A protein surface that mixes charged side chains, nonpolar patches and exposed backbone poses a chemical problem: a binder must cover the nonpolar parts while replacing the water it strips from the polar ones. The target here, a serine/threonine protein kinase, presented such a surface across strands, helices and loops, and the binder was an antibody Fv. All structures and binding effects described were predicted by computation, not measured in the laboratory.

Target sequence: MTKLTKNISRHEVECKCNGSFGVCHAKGIDIEAALIVQDACDHFAEKRGLERSIVLINSASRCAGYNDAPVSEGGAGGSKNSYHKTAMAIDHRIQGVSIKDLYDYYNKKYPNRLGLGYYPPNEEKGTRGFVHLDSRSRRARW

Starting binder: VH: DVKLQESGGGLVQPGGSLKLSCAASGFTFSSYDMSWVRQTPEKRLEWVAYITSGGISTYYPDTVKGRFTISRDNAKNTLYLQMNSLKEDTAMYYCARVRFSRLVDDHMDVWGAGTTVTVSS VL: DIQMTQSPSSLSASLGGKVTITCKASQDIENYLAWYQHKPGKGPRLLIHYTSKLHPGIPSRFSGSGSGRDYSFSISNLEPEDIATYYCLQDYFGFTFGGGTKLEIK

Predicted complex (target, then binder):
Amino acid sequence: MTKLTKNISRHEVECKCNGSFGVCHAKGIDIEAALIVQDACDHFAEKRGLERSIVLINSASRCAGYNDAPVSEGGAGGSKNSYHKTAMAIDHRIQGVSIKDLYDYYNKKYPNRLGLGYYPPNEEKGTRGFVHLDSRSRRARW
Amino acid sequence: DVKLQESGGGLVQPGGSLKLSCAASGFTFSSYDMSWVRQTPEKRLEWVAYITSGGISTYYPDTVKGRFTISRDNAKNTLYLQMNSLKEDTAMYYCARVRFSRLVDDHMDVWGAGTTVTVSS
Amino acid sequence: DIQMTQSPSSLSASLGGKVTITCKASQDIENYLAWYQHKPGKGPRLLIHYTSKLHPGIPSRFSGSGSGRDYSFSISNLEPEDIATYYCLQDYFGFTFGGGTKLEIK
């Protein structure tokens, strides 16, 4: 098993297109993005008295075809200018950590950089939320 | 209305392989994490696999890691469990939907009726 | 990683009575605990999640309590339909079930 960090495997950050949009070169991730997510994993493991966290990744690297194609056609339905397309973004959550607490951790630690998106769970349906994190040098929040 | 139906169980020799399926209906399958849980002949319940709604992250207990692979096809509303190198794996296998609470817990709120796997010489 | 010890392994009680089942975790699980009912030929049924939160449609005669490492589950006013095996589940880190408690009613 090839690990990028203690909690993140290479497989978990590769594009999920399965070749449906042609040859896919979206196989890696910006190491800084992975290390920032790993830092959160370490922080919350310590806070929760655990030897490690369980990070759950929804999406990371995306090839242009997969990113741009609508969900109805098996794509991600992403923004044309998405940092997922430049292998800099990781949509994720951590078991036992609220989406708000995860977002707040990054927002406090990196007040002047990163793209951070807050996507809360749907309480009525009982479905997951996630944090979008990308390693851009300027601040973006949503 | 919400329903899960397992299939693919049967008799298999030690060292053999078997692939289980779980058909989902009555809810937006692609929005939910899913799990496989088994009940042993001793009536213990054991979690055996977990997969995120998008199919990207999976995780397993050490007892099956490297031998079992969970996967999903969101276009077909179907969950799978590929089981290889079977040994002490005789059990009733259940698929379950994972529901998230804003209290931050994960709980398996809907289960199928199960499919039996028997590993015998 | 997290072990769950459920007690007792079996018990017998009278209709209309009350029973209590306990689960002890190997570490603090901060109320990340659920209770399930299992009957032969059916899938497990979620009763309680997050220690004390009744799942929709579950009668209030089922209850749960606890904190830290120590958790309890009770059934009041026992009915014939309560003949089943009951399991706790922790969801603090991964998932671990207790060993189960078989309930019989005289």

The prefixes H: and L: mark the binder's heavy and light chains, and unprefixed residues belong to the target. Numbering is sequential along each chain. Each variant was compared with the parent sequence, the best design up to that point.

The variant with glutamine in place of H:Phe100 and glycine in place of H:Val104, both in CDR-H3, was predicted to lose much of its affinity and was discarded. The phenylalanine had rested against Pro121 and Arg128, and the valine against Ser98. No reliable complex emerged, so lost packing remained only a possible explanation.

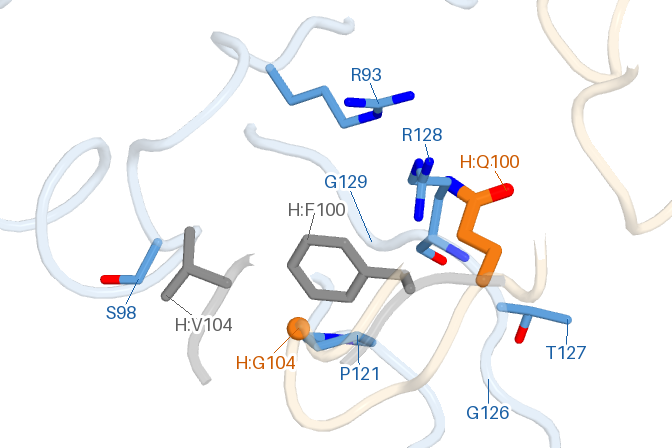
Glutamine in place of H:Phe100 and glycine in place of H:Val104, overlaid on the parent pose near Ser98, Pro121 and Arg128, with old side chains gray, new ones orange and target residues blue. The close-ups each come from a single predicted structure, whose polar contacts are dashed; the text goes by what most predictions agree on, which may be fewer bonds.

Arginine in place of H:Tyr59 and tyrosine in place of H:Phe100 made the predicted hold far tighter, and both entered the parent sequence. In CDR-H2, H:Tyr59 had lain against Ile54 and Leu56. Arginine kept the Ile54 contact, formed a salt bridge with Glu12 and hydrogen-bonded to the Val55 backbone, plausibly suiting a border between nonpolar and acidic surface. H:Tyr100 retained the phenylalanine's contacts and added Thr127. The binder also shifted, and neither substitution could be credited alone.

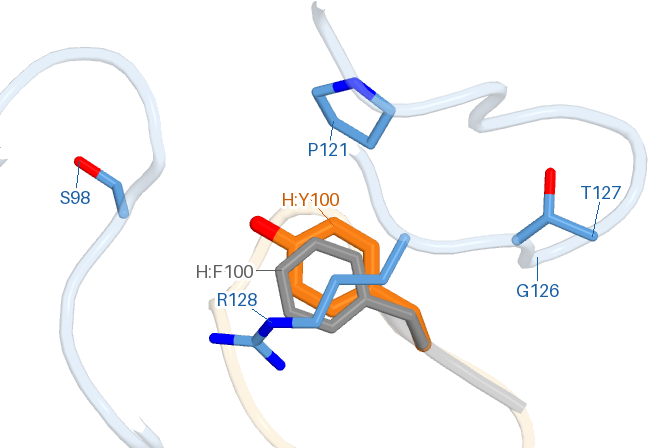
Tyrosine in place of H:Phe100, beside Pro121, Thr127 and Arg128.

Modelled with the target, the variant with lysine in place of H:Thr52 and threonine in place of H:Tyr100 seemed a far weaker binder and was rejected. Its placement was too uncertain to assign contacts. Lysine may have brought an unwelcome charge to Leu56, which H:Thr52 had touched, while threonine may have been too short to replace the ring against Pro121.

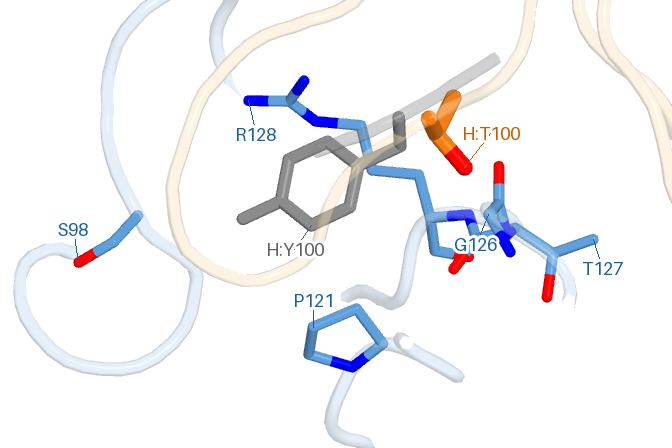
Threonine in place of H:Tyr100, overlaid on the parent pose near Pro121 and Arg128.

Grafting glutamine in place of H:Gly54 and glutamate in place of L:Tyr92 onto the parent sequence greatly loosened its computed grip, and neither was kept. The glycine had grazed Lys16, whereas glutamine found no lasting partner. In CDR-L3, glutamate still touched Leu50 but exchanged the tyrosine's packing and hydrogen bonds with Arg48 for a salt bridge. The binder shifted and L:Gly94 lost its bond to Gln95, suggesting that the new charge pair did not repay the losses.

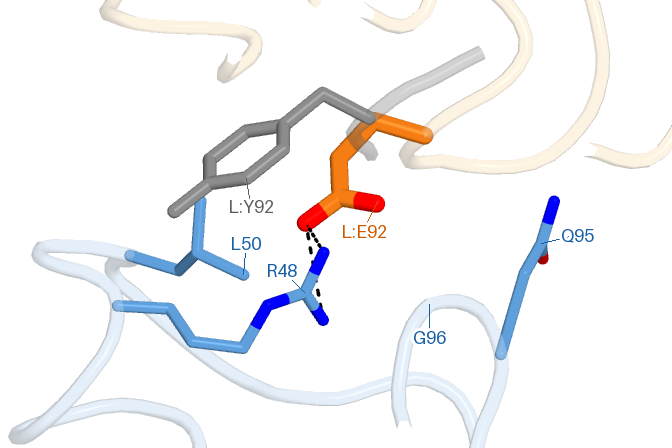
Glutamate in place of L:Tyr92, beside Arg48 and Leu50.

Once glycine stood in place of H:Val104 and leucine in place of L:Gly94, the binder was predicted to bind more tightly, and both were carried forward. Glycine gave up most of the valine's packing on Gly96, Val97 and Ser98. Leucine preserved the backbone bond to Gln95 and added nonpolar contact with Ile54. Elsewhere, H:Arg99 gained contacts with Glu123 and Lys125, and H:Tyr100 with Arg93, although H:Ile56 left Ile57 and Asn58. The gain may have reflected the leucine's packing, a resettled CDR-H3, or both.

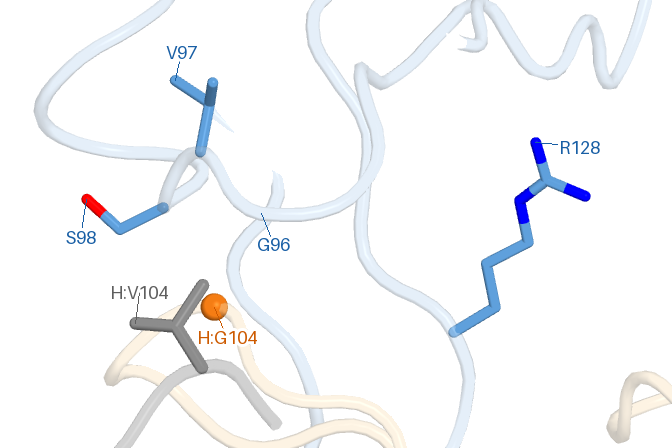
Glycine in place of H:Val104, beside Gly96, Val97 and Ser98.

The variant with asparagine in place of H:Ser57 and glutamate in place of H:Tyr100 lost predicted affinity sharply and was dropped. The serine had hydrogen-bonded to Glu12 and the Ile57 backbone, while the tyrosine lay among Arg93, Ile99, Pro121 and Gly129. Without a dependable structure, crowding at the strand and partial burial of an acid were only conjectures.

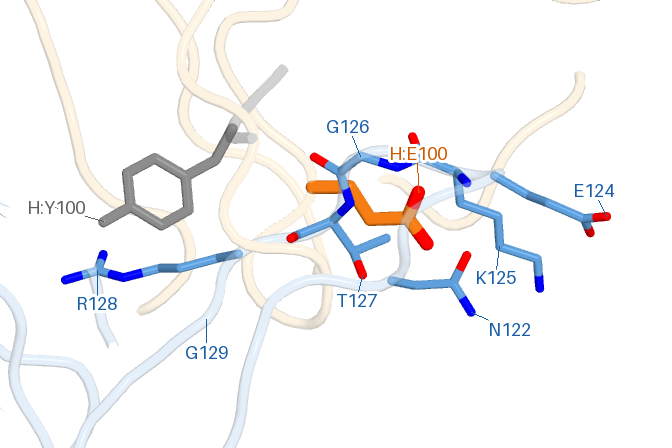
Glutamate in place of H:Tyr100, overlaid on the parent pose near Glu124, Gly126 and Arg128.

Leucine in place of L:Phe93 and isoleucine in place of L:Phe95 made the modelled hold looser, so the parent sequence stood. L:Phe93 had spanned Leu50, Arg52 and Ile54, but the smaller leucine missed Arg52. Isoleucine lost a marginal contact with Gln95. H:Tyr100 also parted from Arg93, Val97 and Ile99, so the cost may have extended to the heavy chain.

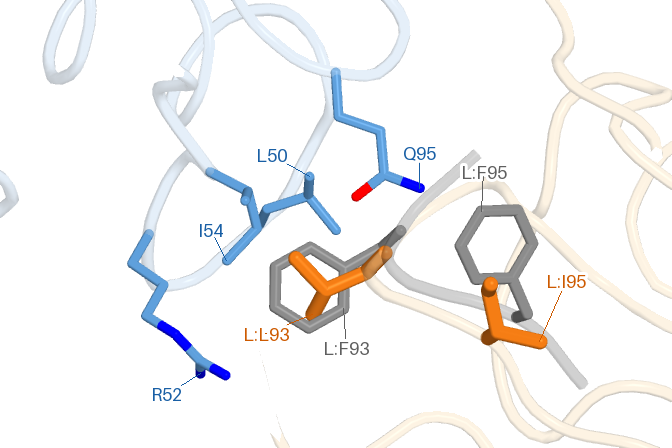
Leucine in place of L:Phe93 and isoleucine in place of L:Phe95, near Leu50, Arg52, Ile54 and Gln95.

In the modelled complex, the variant with glutamate in place of H:Asp33 and tryptophan in place of H:Tyr50 seemed about equal as a binder and was not retained. Glutamate kept the salt bridge to Arg93 but not that to Arg128. Tryptophan still covered Leu56 and traded a hydrogen bond to Arg93 for packing on Gln95. CDR-H3 both gained and lost backbone bonds, and the exchanges apparently balanced.

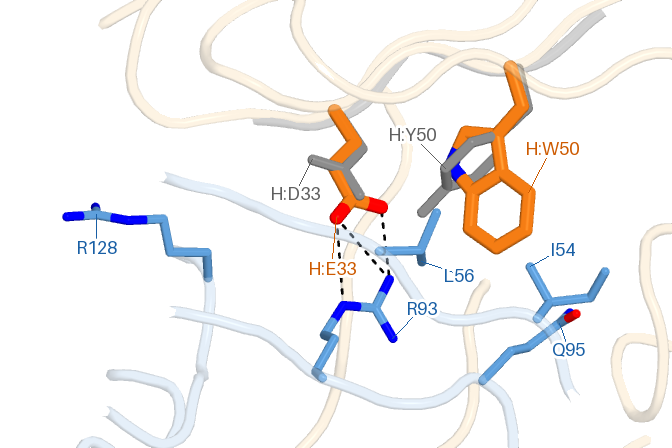
Glutamate in place of H:Asp33 and tryptophan in place of H:Tyr50, near Leu56, Arg93, Gln95 and Arg128.

Introducing leucine in place of H:Ser31 and arginine in place of L:Tyr32 left the predicted grip essentially unchanged, and neither was taken up. Leucine lay against Thr127 as serine had, and arginine reproduced the tyrosine's packing and hydrogen bond at Gly96. H:Arg102 added a bond to Glu123 without evident benefit. Quite different side chains could apparently do the same work here.

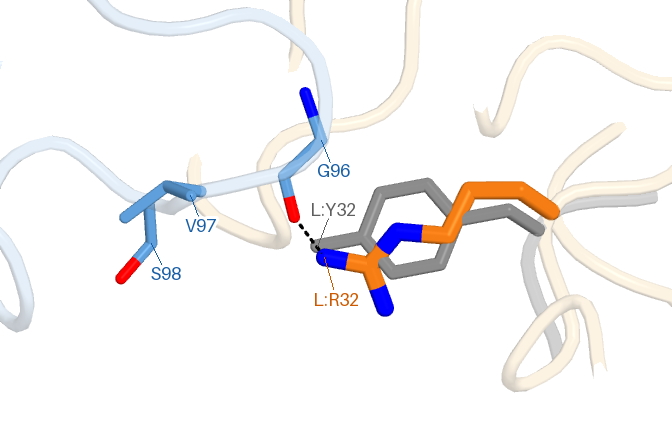
Arginine in place of L:Tyr32, beside Gly96, Val97 and Ser98.

Once it carried tyrosine in place of H:Thr52 and proline in place of L:Phe93, the binder was expected to bind far more loosely, and the variant was set aside. No trustworthy arrangement was found. Tyrosine may have been too bulky for the threonine's place against Leu56, while proline would have restricted the backbone and removed the aromatic ring covering Leu50, Arg52 and Ile54.

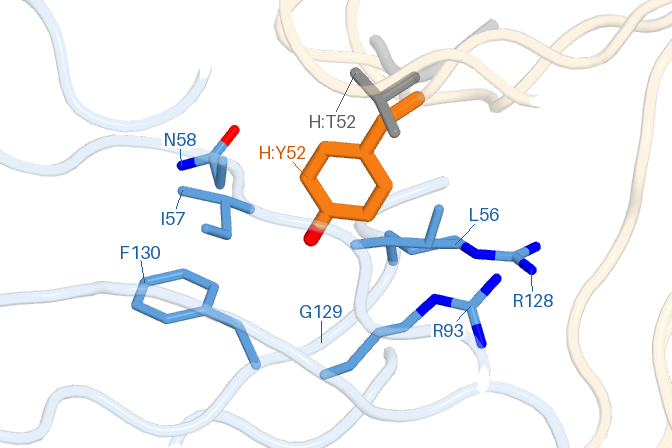
Tyrosine in place of H:Thr52, near Leu56, Ile57 and Arg93.

The variant with threonine in place of H:Ser57 and leucine in place of H:Ser101 lost much of its computed affinity and was discarded. Threonine preserved the serine's contacts with Glu12, Leu56 and Ile57, and leucine merely brushed Glu123 instead of Pro121. These contacts did not explain the loss. The neighbouring H:Arg102, however, lost its salt bridge to Glu123, a possible indirect cause.

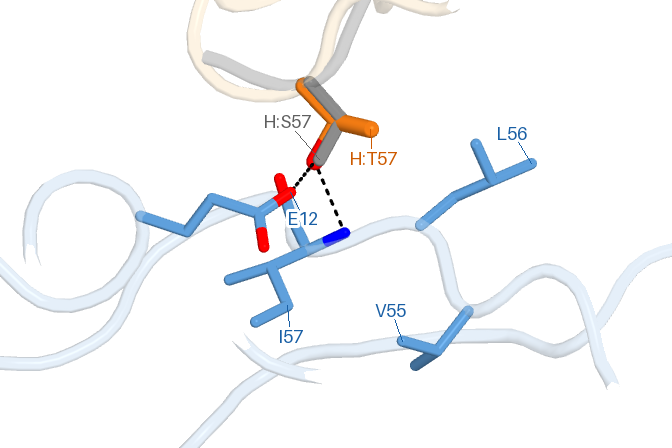
Threonine in place of H:Ser57, beside Glu12, Leu56 and Ile57.

Glycine in place of H:Ile56 and glutamine in place of H:Tyr100 made the predicted hold tighter, and both joined the parent sequence. Glycine surrendered packing on Glu12 and Lys16 but bonded backbone to backbone with Asn58, while H:Thr52 engaged Ile57, as though CDR-H2 had drawn closer to the strand. Glutamine lost the contacts with Val97 and Ile99, kept those with Arg93, Pro121 and Gly126, and hydrogen-bonded to the Gly129 backbone. H:Ser31 gained a backbone bond to Arg128. H:Gln100 and H:Gly104 had fared badly together in the starting sequence, so their effect evidently depended on the other substitutions.

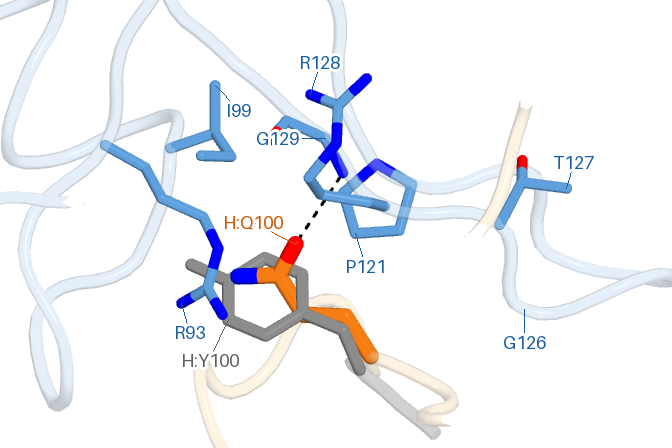
Glutamine in place of H:Tyr100, among Arg93, Pro121, Gly126 and Gly129.

Modelled with the target, the variant with glutamine in place of H:Gly54 and phenylalanine in place of H:Ser57 seemed a much weaker binder and was rejected. Glutamine again found no stable contact. Phenylalanine lay on Ile54 and Leu56 but forfeited the serine's hydrogen bonds to Glu12 and Ile57. The binder shifted, and CDR-H1 lost contacts with Lys125, Thr127 and Arg128. Added nonpolar surface was probably poor compensation for those bonds.

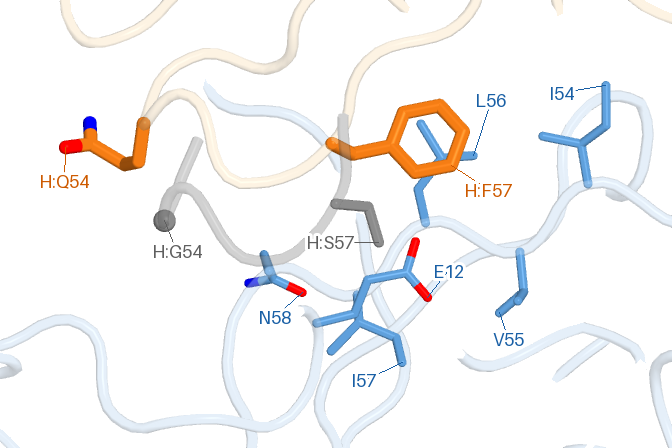
Glutamine in place of H:Gly54 and phenylalanine in place of H:Ser57, near Glu12, Ile54, Leu56 and Ile57.

Grafting glutamate in place of H:Asp33 and isoleucine in place of L:Phe93 onto the parent sequence loosened its predicted grip, and neither was kept. Glutamate matched the aspartate's contacts with Arg93 and Arg128. Isoleucine, like leucine earlier, reached Leu50 and Ile54 but not Arg52. This suggested a role for the aromatic ring, although its removal was never tested alone.

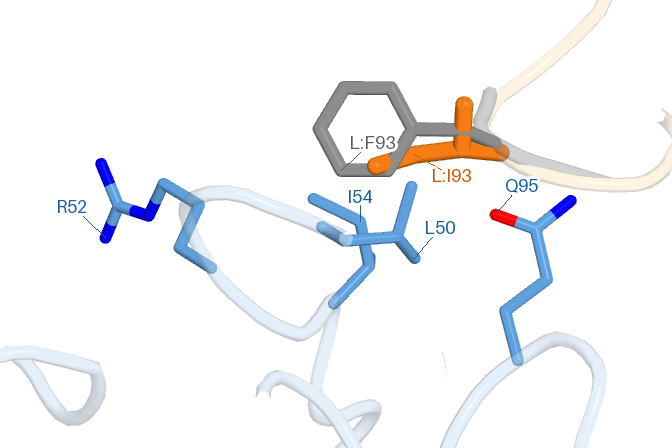
Isoleucine in place of L:Phe93, near Leu50, Arg52 and Ile54.

Once asparagine stood in place of H:Gly56 and tyrosine in place of L:Phe93, the binder was computed to bind much as before, and the parent sequence was retained. Asparagine replaced the backbone bond to Asn58 with bonds to the Glu12 and Glu14 backbones and broader packing, apparently an even trade. Tyrosine covered Leu50, Arg52 and Ile54 just as phenylalanine had.

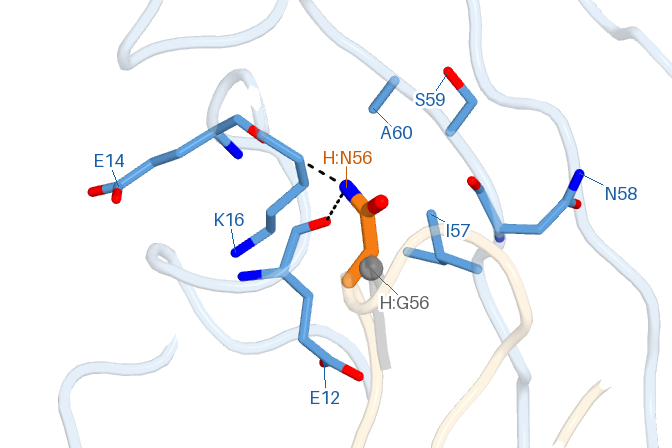
Asparagine in place of H:Gly56, among Glu12, Glu14, Lys16 and Asn58.

The variant with glutamine in place of H:Tyr32 and histidine in place of L:Leu94 lost predicted affinity and was dropped. The tyrosine had bonded to the Lys125 backbone and rested on Thr127, whereas glutamine bonded only to the Gly126 backbone. Histidine kept the leucine's contacts. H:Ser31 disengaged from Thr127 and Arg128, and H:Lys65 approached the like-charged Arg52, either of which could have added to the cost.

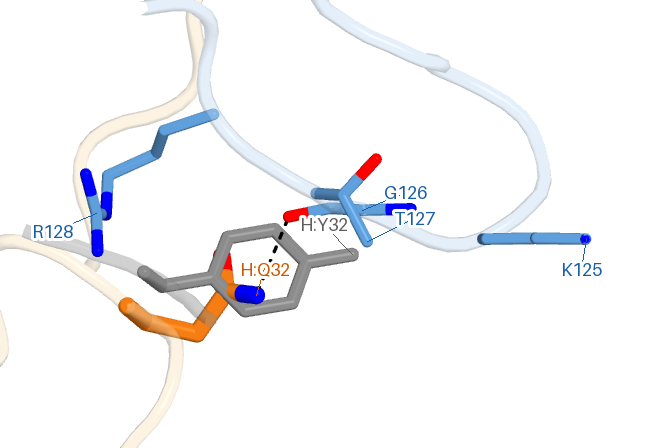
Glutamine in place of H:Tyr32, beside Lys125, Gly126 and Thr127.

Glutamine in place of H:Ser31 and isoleucine in place of L:Phe95 made the computed hold far looser, and both were discarded. The serine's contacts with Thr127 and Arg128 gave way to a glancing contact with Lys16, and isoleucine lost the phenylalanine's faint touch on Gln95. The binder sat differently on the target, a change that these local contacts did not readily explain.

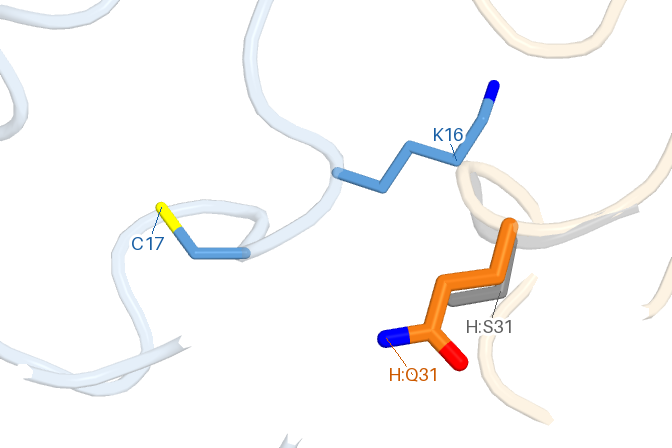
Glutamine in place of H:Ser31, near Lys16 and Cys17, with the parent binder overlaid on the new pose.

The best design thus carried glycine in place of H:Ile56, arginine in place of H:Tyr59, glutamine in place of H:Phe100, glycine in place of H:Val104 and leucine in place of L:Gly94. It was predicted to bind far better than the starting binder, through a confidently modelled interface.

Best design: VH: DVKLQESGGGLVQPGGSLKLSCAASGFTFSSYDMSWVRQTPEKRLEWVAYITSGGGSTRYPDTVKGRFTISRDNAKNTLYLQMNSLKEDTAMYYCARVRQSRLGDDHMDVWGAGTTVTVSS VL: DIQMTQSPSSLSASLGGKVTITCKASQDIENYLAWYQHKPGKGPRLLIHYTSKLHPGIPSRFSGSGSGRDYSFSISNLEPEDIATYYCLQDYFLFTFGGGTKLEIK

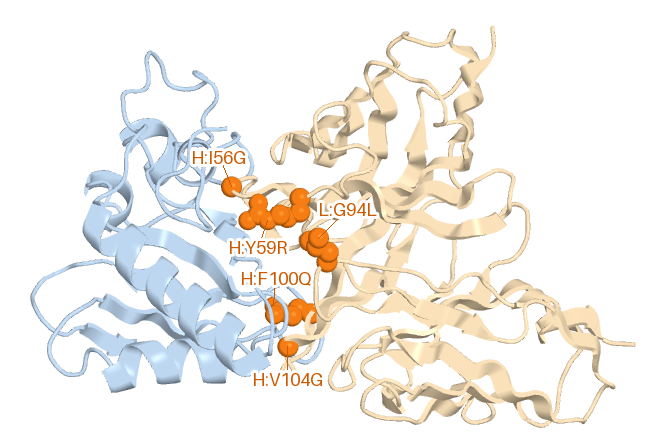
The whole final complex, with the target pale blue, the binder pale orange and side chains that differ from the start as orange spheres.

Along the target strand from Val55 to Asn58, the predictions favored a CDR-H2 able to hydrogen-bond to backbone, with small residues at H:52, H:56 and H:57 and an arginine at H:59 reaching Glu12. They favored complementary charges, with H:Asp33 and H:Asp106 facing Arg93 and H:Arg102 facing Glu123. The loop from Glu124 to Gly129 was held largely through its backbone by H:Ser31, H:Tyr32, H:Arg99 and H:Gln100, with tyrosine also serving at H:100 in earlier parents. In the light chain, the preference was for tyrosine at L:92 against Arg48, an aromatic ring at L:93 across Leu50, Arg52 and Ile54, and leucine at L:94 against Ile54.

The predictions disfavored variants with larger residues at H:52, H:54 or H:57, threonine or glutamate at H:100, or nonaromatic residues at H:32, L:92, L:93 or L:95. Because the substitutions came in pairs, each of these preferences remained an inference, tied to the sequence in which it arose.